# A nanobody against the helices of a Frankiaceae phosphohydrolase

The starting design is a 116-residue nanobody that lies across a mostly helical surface of its target, a metal dependent phosphohydrolase from Frankiaceae. All structures and binding outcomes here are computed, not measured.

Target, possibly one domain of the protein: MRPEPGIAATESFAAEMHAGQLDKAGEEYIGHPLRVCATVGRTAAAAGVDPVHAQLAALLHDVVEDTPVTLANLAERGYSPQVVATVDALTKRPEEPVRDYLARVAADPAAVVVKHADMADNSDPVRLGRLPAEEADRLTRRYVARRAMLDELVVERAATPPGRHGSG

Starting nanobody: EVQLVESGGGLVQAGGSLRLFCAASGFPFSFFAMAWLRQAPGKRREWVALISPGGTASYADSVKDRFTISRDNAKNTVSLQMNSLKPEDTAIYFCARVLSVPNVLWGQGTQVTVSS

The two are predicted to dock like this:
Amino acid sequence: MRPEPGIAATESFAAEMHAGQLDKAGEEYIGHPLRVCATVGRTAAAAGVDPVHAQLAALLHDVVEDTPVTLANLAERGYSPQVVATVDALTKRPEEPVRDYLARVAADPAAVVVKHADMADNSDPVRLGRLPAEEADRLTRRYVARRAMLDELVVERAATPPGRHGSG
Amino acid sequence: EVQLVESGGGLVQAGGSLRLFCAASGFPFSFFAMAWLRQAPGKRREWVALISPGGTASYADSVKDRFTISRDNAKNTVSLQMNSLKPEDTAIYFCARVLSVPNVLWGQGTQVTVSS
């Protein structure tokens, strides 16, 4: 019966797990989840999502994908089933088509908030300006396309609401 | 209080044009993608047009090249220019803030009727 780790503890954990990893510009990788966490702290409430839930998921969103940490390890550390499910939704599976992955994201309100911030950080013009122009343009087009795909999936779900669900 | 208010609907002859407006208040408008959806009598609500916070638009196939969505982040408005209207476009049109399903905010809608 372990209490859920707070934001500060989760920042430390994510920093430890991403230690030694670099982004495409050669900066320490932990900067990315920290910036995503800051963004969702400002945007989650307006989207009707618990800011702490979104911030924990933002800090953890690449831990399963990019480190040996598993979803089971997160549950053992005391993260709630809701946080673990959001991290699962944000974790692309091997050989999973992008549209199927984004459909899983679209089904989780906190995952949508985190994924929007994730794509905005990955396509930030200041950070892309550190890359060769052709690569920056390619990444910009990719994230524009992926943002549009996610937003279409969200709107499709809203237009065609699923039947009543008895389970969360 | 979060509100979306649609206006600009009406009766128009086939081939005509209308411009719909959506006034948004009570939230940081520039953070969110916005959409227009429509619901014809006896049909499911369908999305029509979508615009990202940065202004990138996308459209349902049925309205592509006839409708144009735009936004003004300074005025917190979204508009839908509808050209070459067809009787099949007859519907109630709703402005929506793009969020996960439980948090989708709709306006009351504005009626568009296209006569033969």

Numbering is sequential along each chain and follows no antibody scheme. The nanobody's CDR1 rests on target Thr43, Ala46 and Ala47, while CDR2 meets the charged Arg147, Asp151 and Glu152. CDR3 spans target Ala47, Pro109 and the helix around Val154. The framework also takes part, with Leu37 and Trp47 against target Val155.

## CDR1 and the middle of CDR3

The first design combines Phe32→Met and Ala33→Tyr in CDR1 with Val101→Trp in CDR3, and is predicted to bind more weakly. In the starting complex, Phe32 covers target Ala46 and Ala47, Ala33 grazes Arg147 and Asp151, and Val101 leans on Arg157. The new aromatic rings may be hard to fit, but no reliable pose emerges to show this. The starting design remains the template, the best so far and the basis for further replacements.

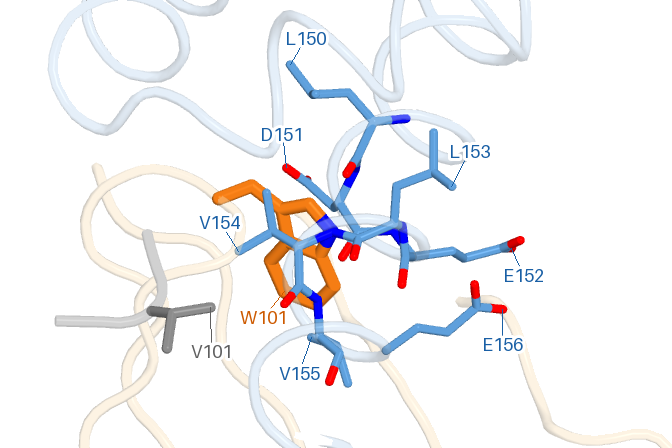
Val101→Trp, laid onto the starting pose beside target Leu150 to Glu156, with the old side chain gray, the new one orange and the target blue. The close-ups each come from a single predicted structure, whose polar contacts are dashed; some don't hold up in repeat predictions, and the text doesn't count them.

With Phe32→Asp alone, predicted binding is about the same. The short carboxylate, a poor partner for methyl groups, gives up the ring's contact with target Ala46 and Ala47 and finds nothing lasting instead. Framework Arg44 also loses its hydrogen bond to target Thr160. Neither interaction seems to contribute much, and the template stays.

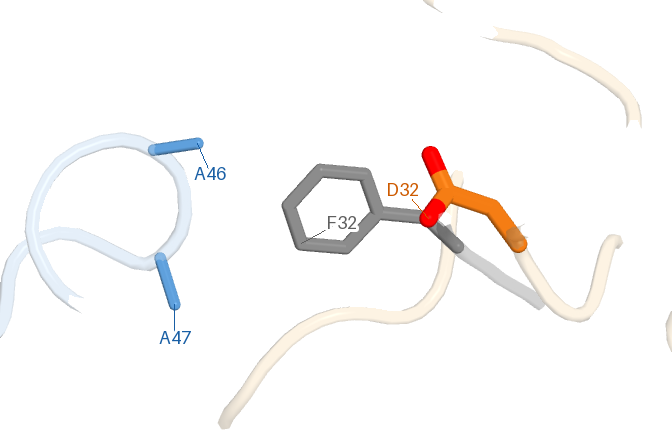
Phe32→Asp beside target Ala46 and Ala47.

Ser100→Thr, Val101→Leu and Asn103→Ser, all in CDR3, are together expected to hurt. In the template, Ser100 touches target Pro109, Val101 meets Arg157, and Asn103 brushes Ala47 and Gly48. Although the chemical changes are modest, the design cannot be placed with confidence, so contacts do not explain the loss. It is set aside.

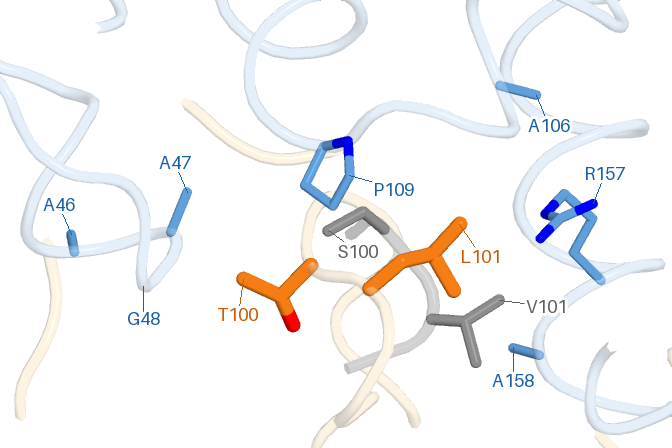
Ser100→Thr and Val101→Leu near target Ala47, Pro109, Arg157 and Ala158.

## The three loops across the helical face

The next design carries Ser52→Thr in CDR2 with Leu99→Phe and Asn103→Ser in CDR3, and is predicted to bind more tightly. Ser52 has no stable partner, whereas threonine, with its extra methyl, reaches target Arg147 and Ala148. Phe99 keeps the leucine's contact with target Ala47 and extends to Val113 and His116, and Ser103 settles against Ala47.

In exchange, binder Phe32, Arg44 and Leu50 let go of target Ala47, Thr160 and Glu152, respectively. Better filling of the pocket between the target's helices is a plausible reason for the gain, though no single replacement can take the credit. This design becomes the template.

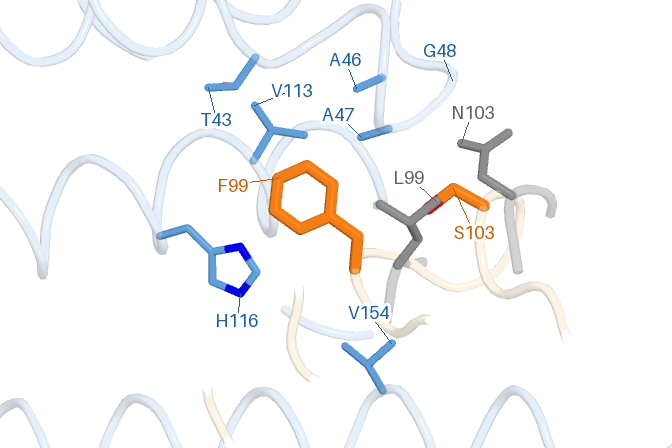
Leu99→Phe and Asn103→Ser among target Thr43, Ala47, Val113 and His116.

With Phe31→Asn in CDR1 and Ser100→Phe and Ser103→Val in CDR3, predicted affinity is far lower. The template's Phe31 only skims target Thr43 and Arg147, and Ser103 rests on Ala47. Ser100 hydrogen-bonds to the backbone of that same alanine while lying against target Pro109 and Val112. A phenyl ring cannot make this bond and may crowd the site, but without a dependable pose that is only an inference. None of the three is kept.

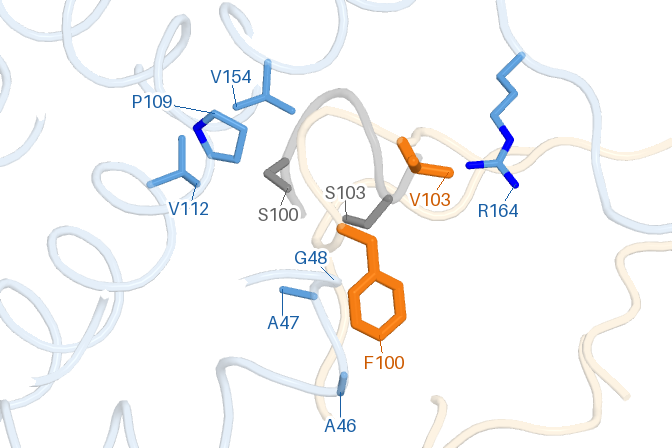
Ser100→Phe and Ser103→Val near target Ala47, Gly48, Pro109 and Val112.

Phe32→Trp in CDR1 makes predicted binding far weaker. Phe32 now touches only target Ala46, and the tryptophan design finds no convincing placement. Since aspartate is tolerated here in the starting design, excess bulk is a likelier cause than the loss of that contact. The template keeps phenylalanine.

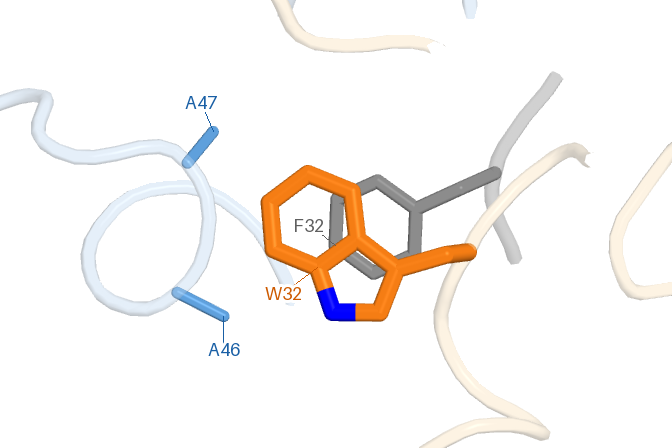
Phe32→Trp next to target Ala46 and Ala47.

Thr56→Ile and Ser58→Thr in CDR2, together with Phe99→Leu, give a design that is inferior by the score. In the template, Thr56 lies on target Val144, Ser58 hydrogen-bonds to Glu152, and Phe99 bridges Ala47, Val113 and His116. Returning to leucine probably shortens that reach, but the pose is uncertain and the bulkier CDR2 residues could also be responsible. The template is unchanged.

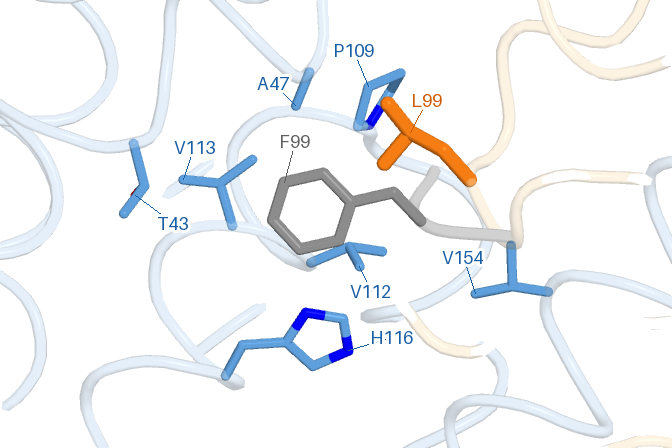
Phe99→Leu among target Ala47, Val112, Val113 and His116.

## CDR3 between target Ala47 and His116

Phe99→Tyr, on its own, is expected to help greatly. The ring retains its contacts with target Ala47, Val113 and His116, and the residue now also hydrogen-bonds to His116. A hydroxyl apparently suits a nonpolar pocket that has a histidine on its wall. Tyr99 is carried into the new template.

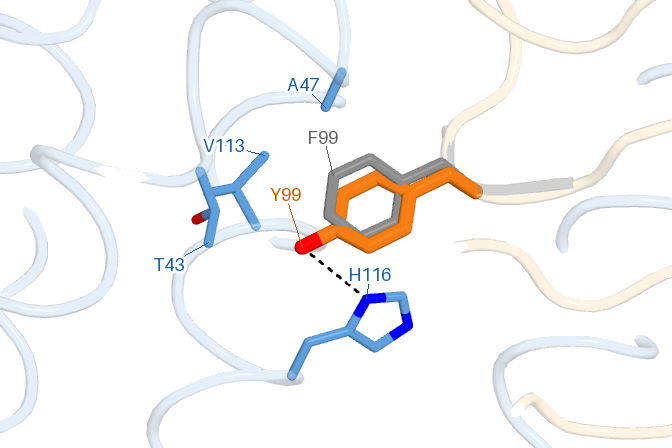
Phe99→Tyr with target Thr43, Ala47, Val113 and His116.

With Tyr99→Arg, the design is predicted to bind far more weakly. Arginine loses target Val113 and His116, making only glancing contact with Ala47, Gly48 and Val154. The nanobody shifts, so that CDR1 gains contact around target Ala46 while binder Val101, Pro102 and Ser103 leave Ala158, Pro109 and Ala47, respectively. Burying a flexible, charged side chain here is presumably costly, and tyrosine stays.

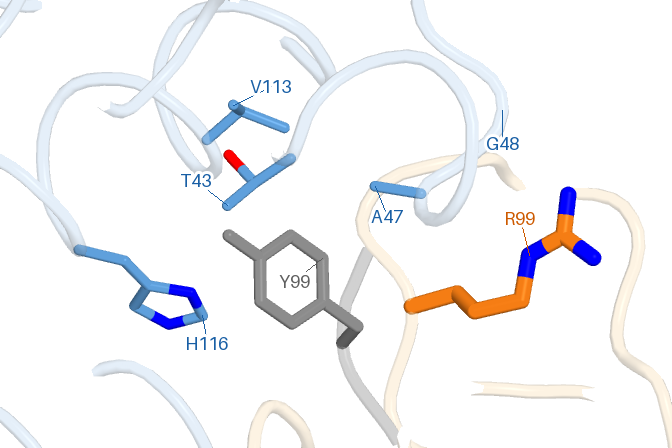
Tyr99→Arg near target Ala47, Gly48, Val113 and His116.

Ser100→Thr now comes alone, and predicted affinity is higher. Threonine preserves serine's hydrogen bond to the target Ala47 backbone and its contacts with Pro109 and Val112, while neighbouring binder Val101 gains target Val154. The branched side chain may steady the loop without sacrificing the hydroxyl. The earlier loss involving Thr100 may therefore reflect its companion replacements or the different template. This design is the new template.

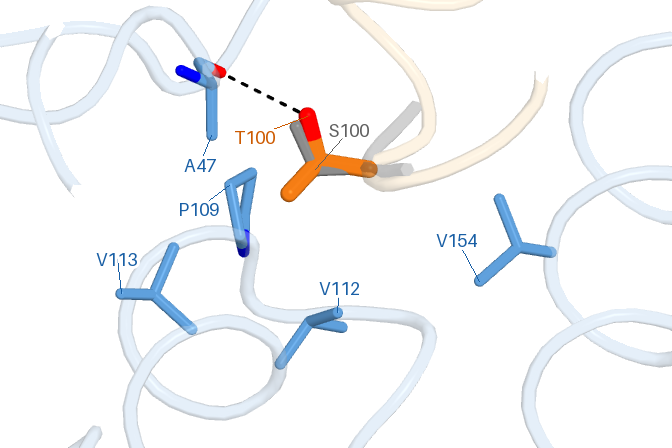
Ser100→Thr beside target Ala47, Pro109 and Val112.

## Along the helix from target Arg147 to Ala158

Val104→Leu, near the end of CDR3, leaves predicted affinity essentially unchanged. The longer side chain keeps target Ala158 and adds Val155. Binder Thr56 gains target Ala148, and Tyr99 gains Ala46 and a hydrogen bond to Thr43. However, binder Ser58 loses its bond to target Glu152, and Val101 leaves Val154. Gains and losses seem to cancel, so the template retains valine.

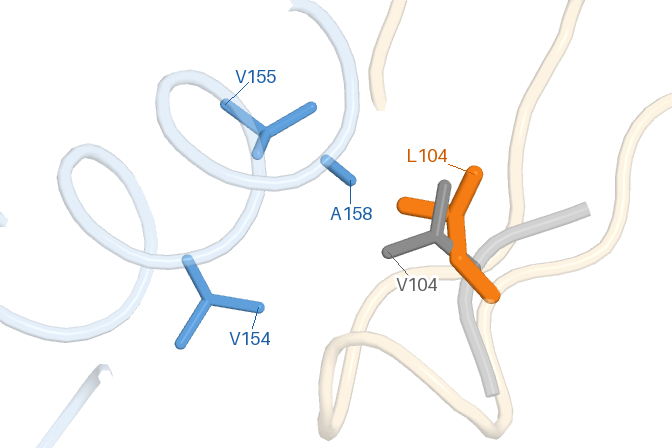
Val104→Leu alongside target Val154, Val155 and Ala158.

In CDR2, Thr52→Arg is expected to hurt severely. Threonine fits against target Arg147 and Ala148, whereas the arginine design has no trustworthy pose. Target Asp151 and Glu152 are nearby, but a long cation may lack room or be repelled by Arg147. Thr52 stays.

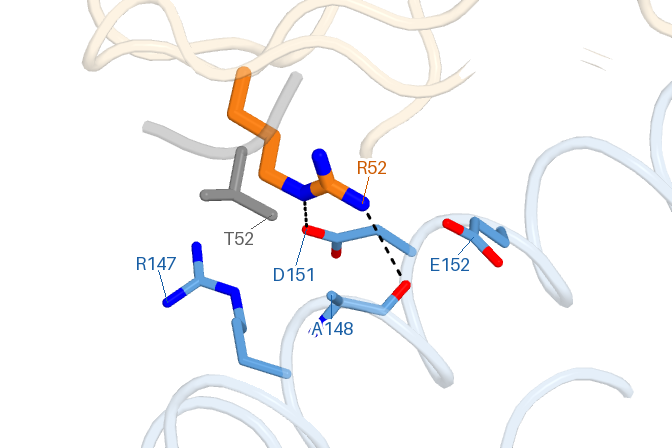
Thr52→Arg near target Arg147, Ala148, Asp151 and Glu152.

## CDR3 around target Pro109 and Val113

The Tyr99→His design is far inferior by the score. In the current template, tyrosine touches target Ala47, Val113 and His116, although its hydrogen bond to His116 is no longer evident. Histidine holds only Ala47, and binder Phe31 and Leu50 lose target Thr43 and Val155, respectively. A smaller, more polar ring seems unable to span the pocket, and it is not kept.

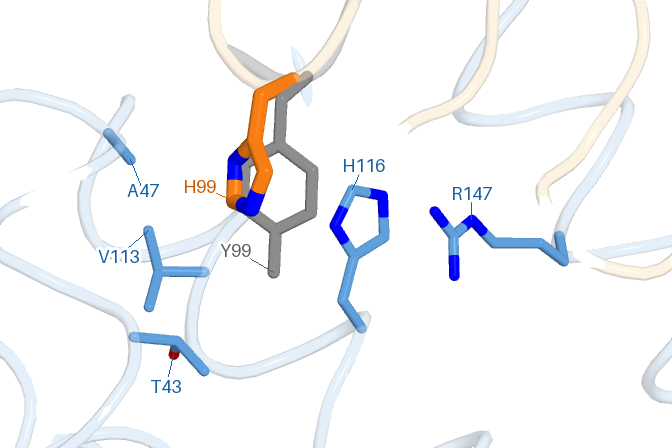
Tyr99→His with target Thr43, Ala47, Val113 and His116.

When Val98→Ile, Tyr99→Phe and Pro102→Ala are combined in CDR3, predicted binding is stronger. Ile98 keeps target Val154 and Val155 but leaves the charged Asp151. Phe99 retains the tyrosine's partners and adds target Thr43, Ala46 and Val112, while Ala102 sits on Pro109 as the proline does. Elsewhere, binder Leu50 regains target Glu152 and Thr100 nestles against Ala47. Binder Trp47 loses a hydrogen bond to target Glu156, Thr52 leaves Arg147, and Val101 leaves Val154.

Since tyrosine is far superior to phenylalanine by the score when compared alone, context probably matters: removing the proline or enlarging residue 98 may let the ring seat differently. All three replacements pass into the template.

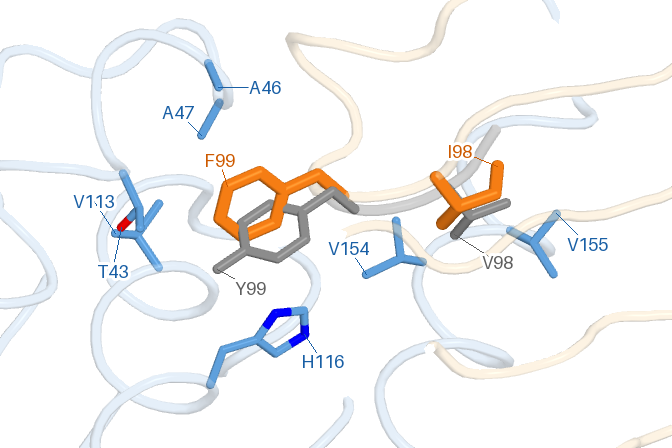
Tyr99→Phe and Val98→Ile among target Thr43, Ala47, His116, Val154 and Val155.

With Ala102→Thr, predicted binding is much the same. Threonine rests on target Pro109 just as alanine does, and binder Phe32 and Val101 regain target Ala46 and Val154, respectively. These added contacts bring no evident benefit, so the template keeps alanine.

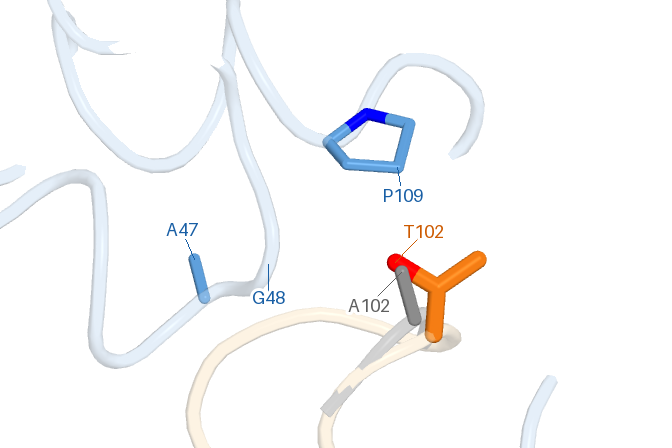
Ala102→Thr beside target Ala47, Gly48 and Pro109.

## The interface as a whole

The best design carries Ser52→Thr, Val98→Ile, Leu99→Phe, Ser100→Thr, Pro102→Ala and Asn103→Ser. It is predicted to bind far more tightly than the starting nanobody, and its interface is modelled with confidence.

Final nanobody: EVQLVESGGGLVQAGGSLRLFCAASGFPFSFFAMAWLRQAPGKRREWVALITPGGTASYADSVKDRFTISRDNAKNTVSLQMNSLKPEDTAIYFCARIFTVASVLWGQGTQVTVSS

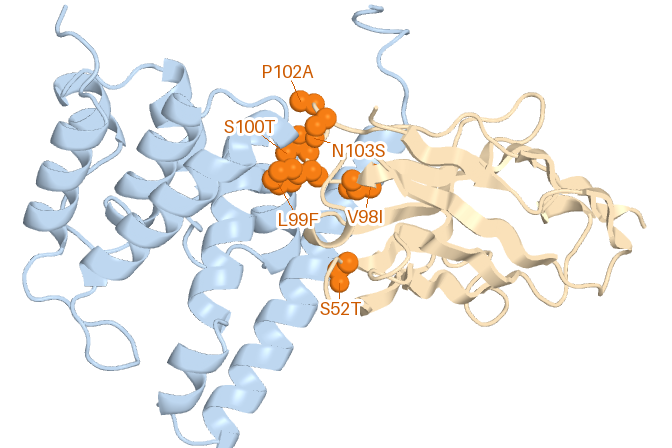
The whole final complex, with the target pale blue, the binder pale orange and the side chains that differ from the start as orange spheres.

Above all, the predictions favor phenylalanine or tyrosine at binder position 99, reaching from target Ala47 to Val113 and His116. Which ring is preferable may depend on the surrounding loop. At position 100 they favor a small hydroxyl-bearing residue, threonine over serine, that bonds to the target Ala47 backbone. The best design surrounds this pair with an aliphatic residue at 98, against target Val154 and Val155, and small residues at 102 and 103, though their individual benefits are not established.

Along the target helix from Val144 to Ala159, the favored arrangement has compact CDR2 residues, with threonines at 52 and 56 and Ser58 bonded to target Glu152, while framework Leu37 and Trp47 cover target Val155. The predictions disfavor arginine or histidine at binder position 99, arginine at 52 and tryptophan at 32, and modest enlargement at 102 or 104 brings no expected gain.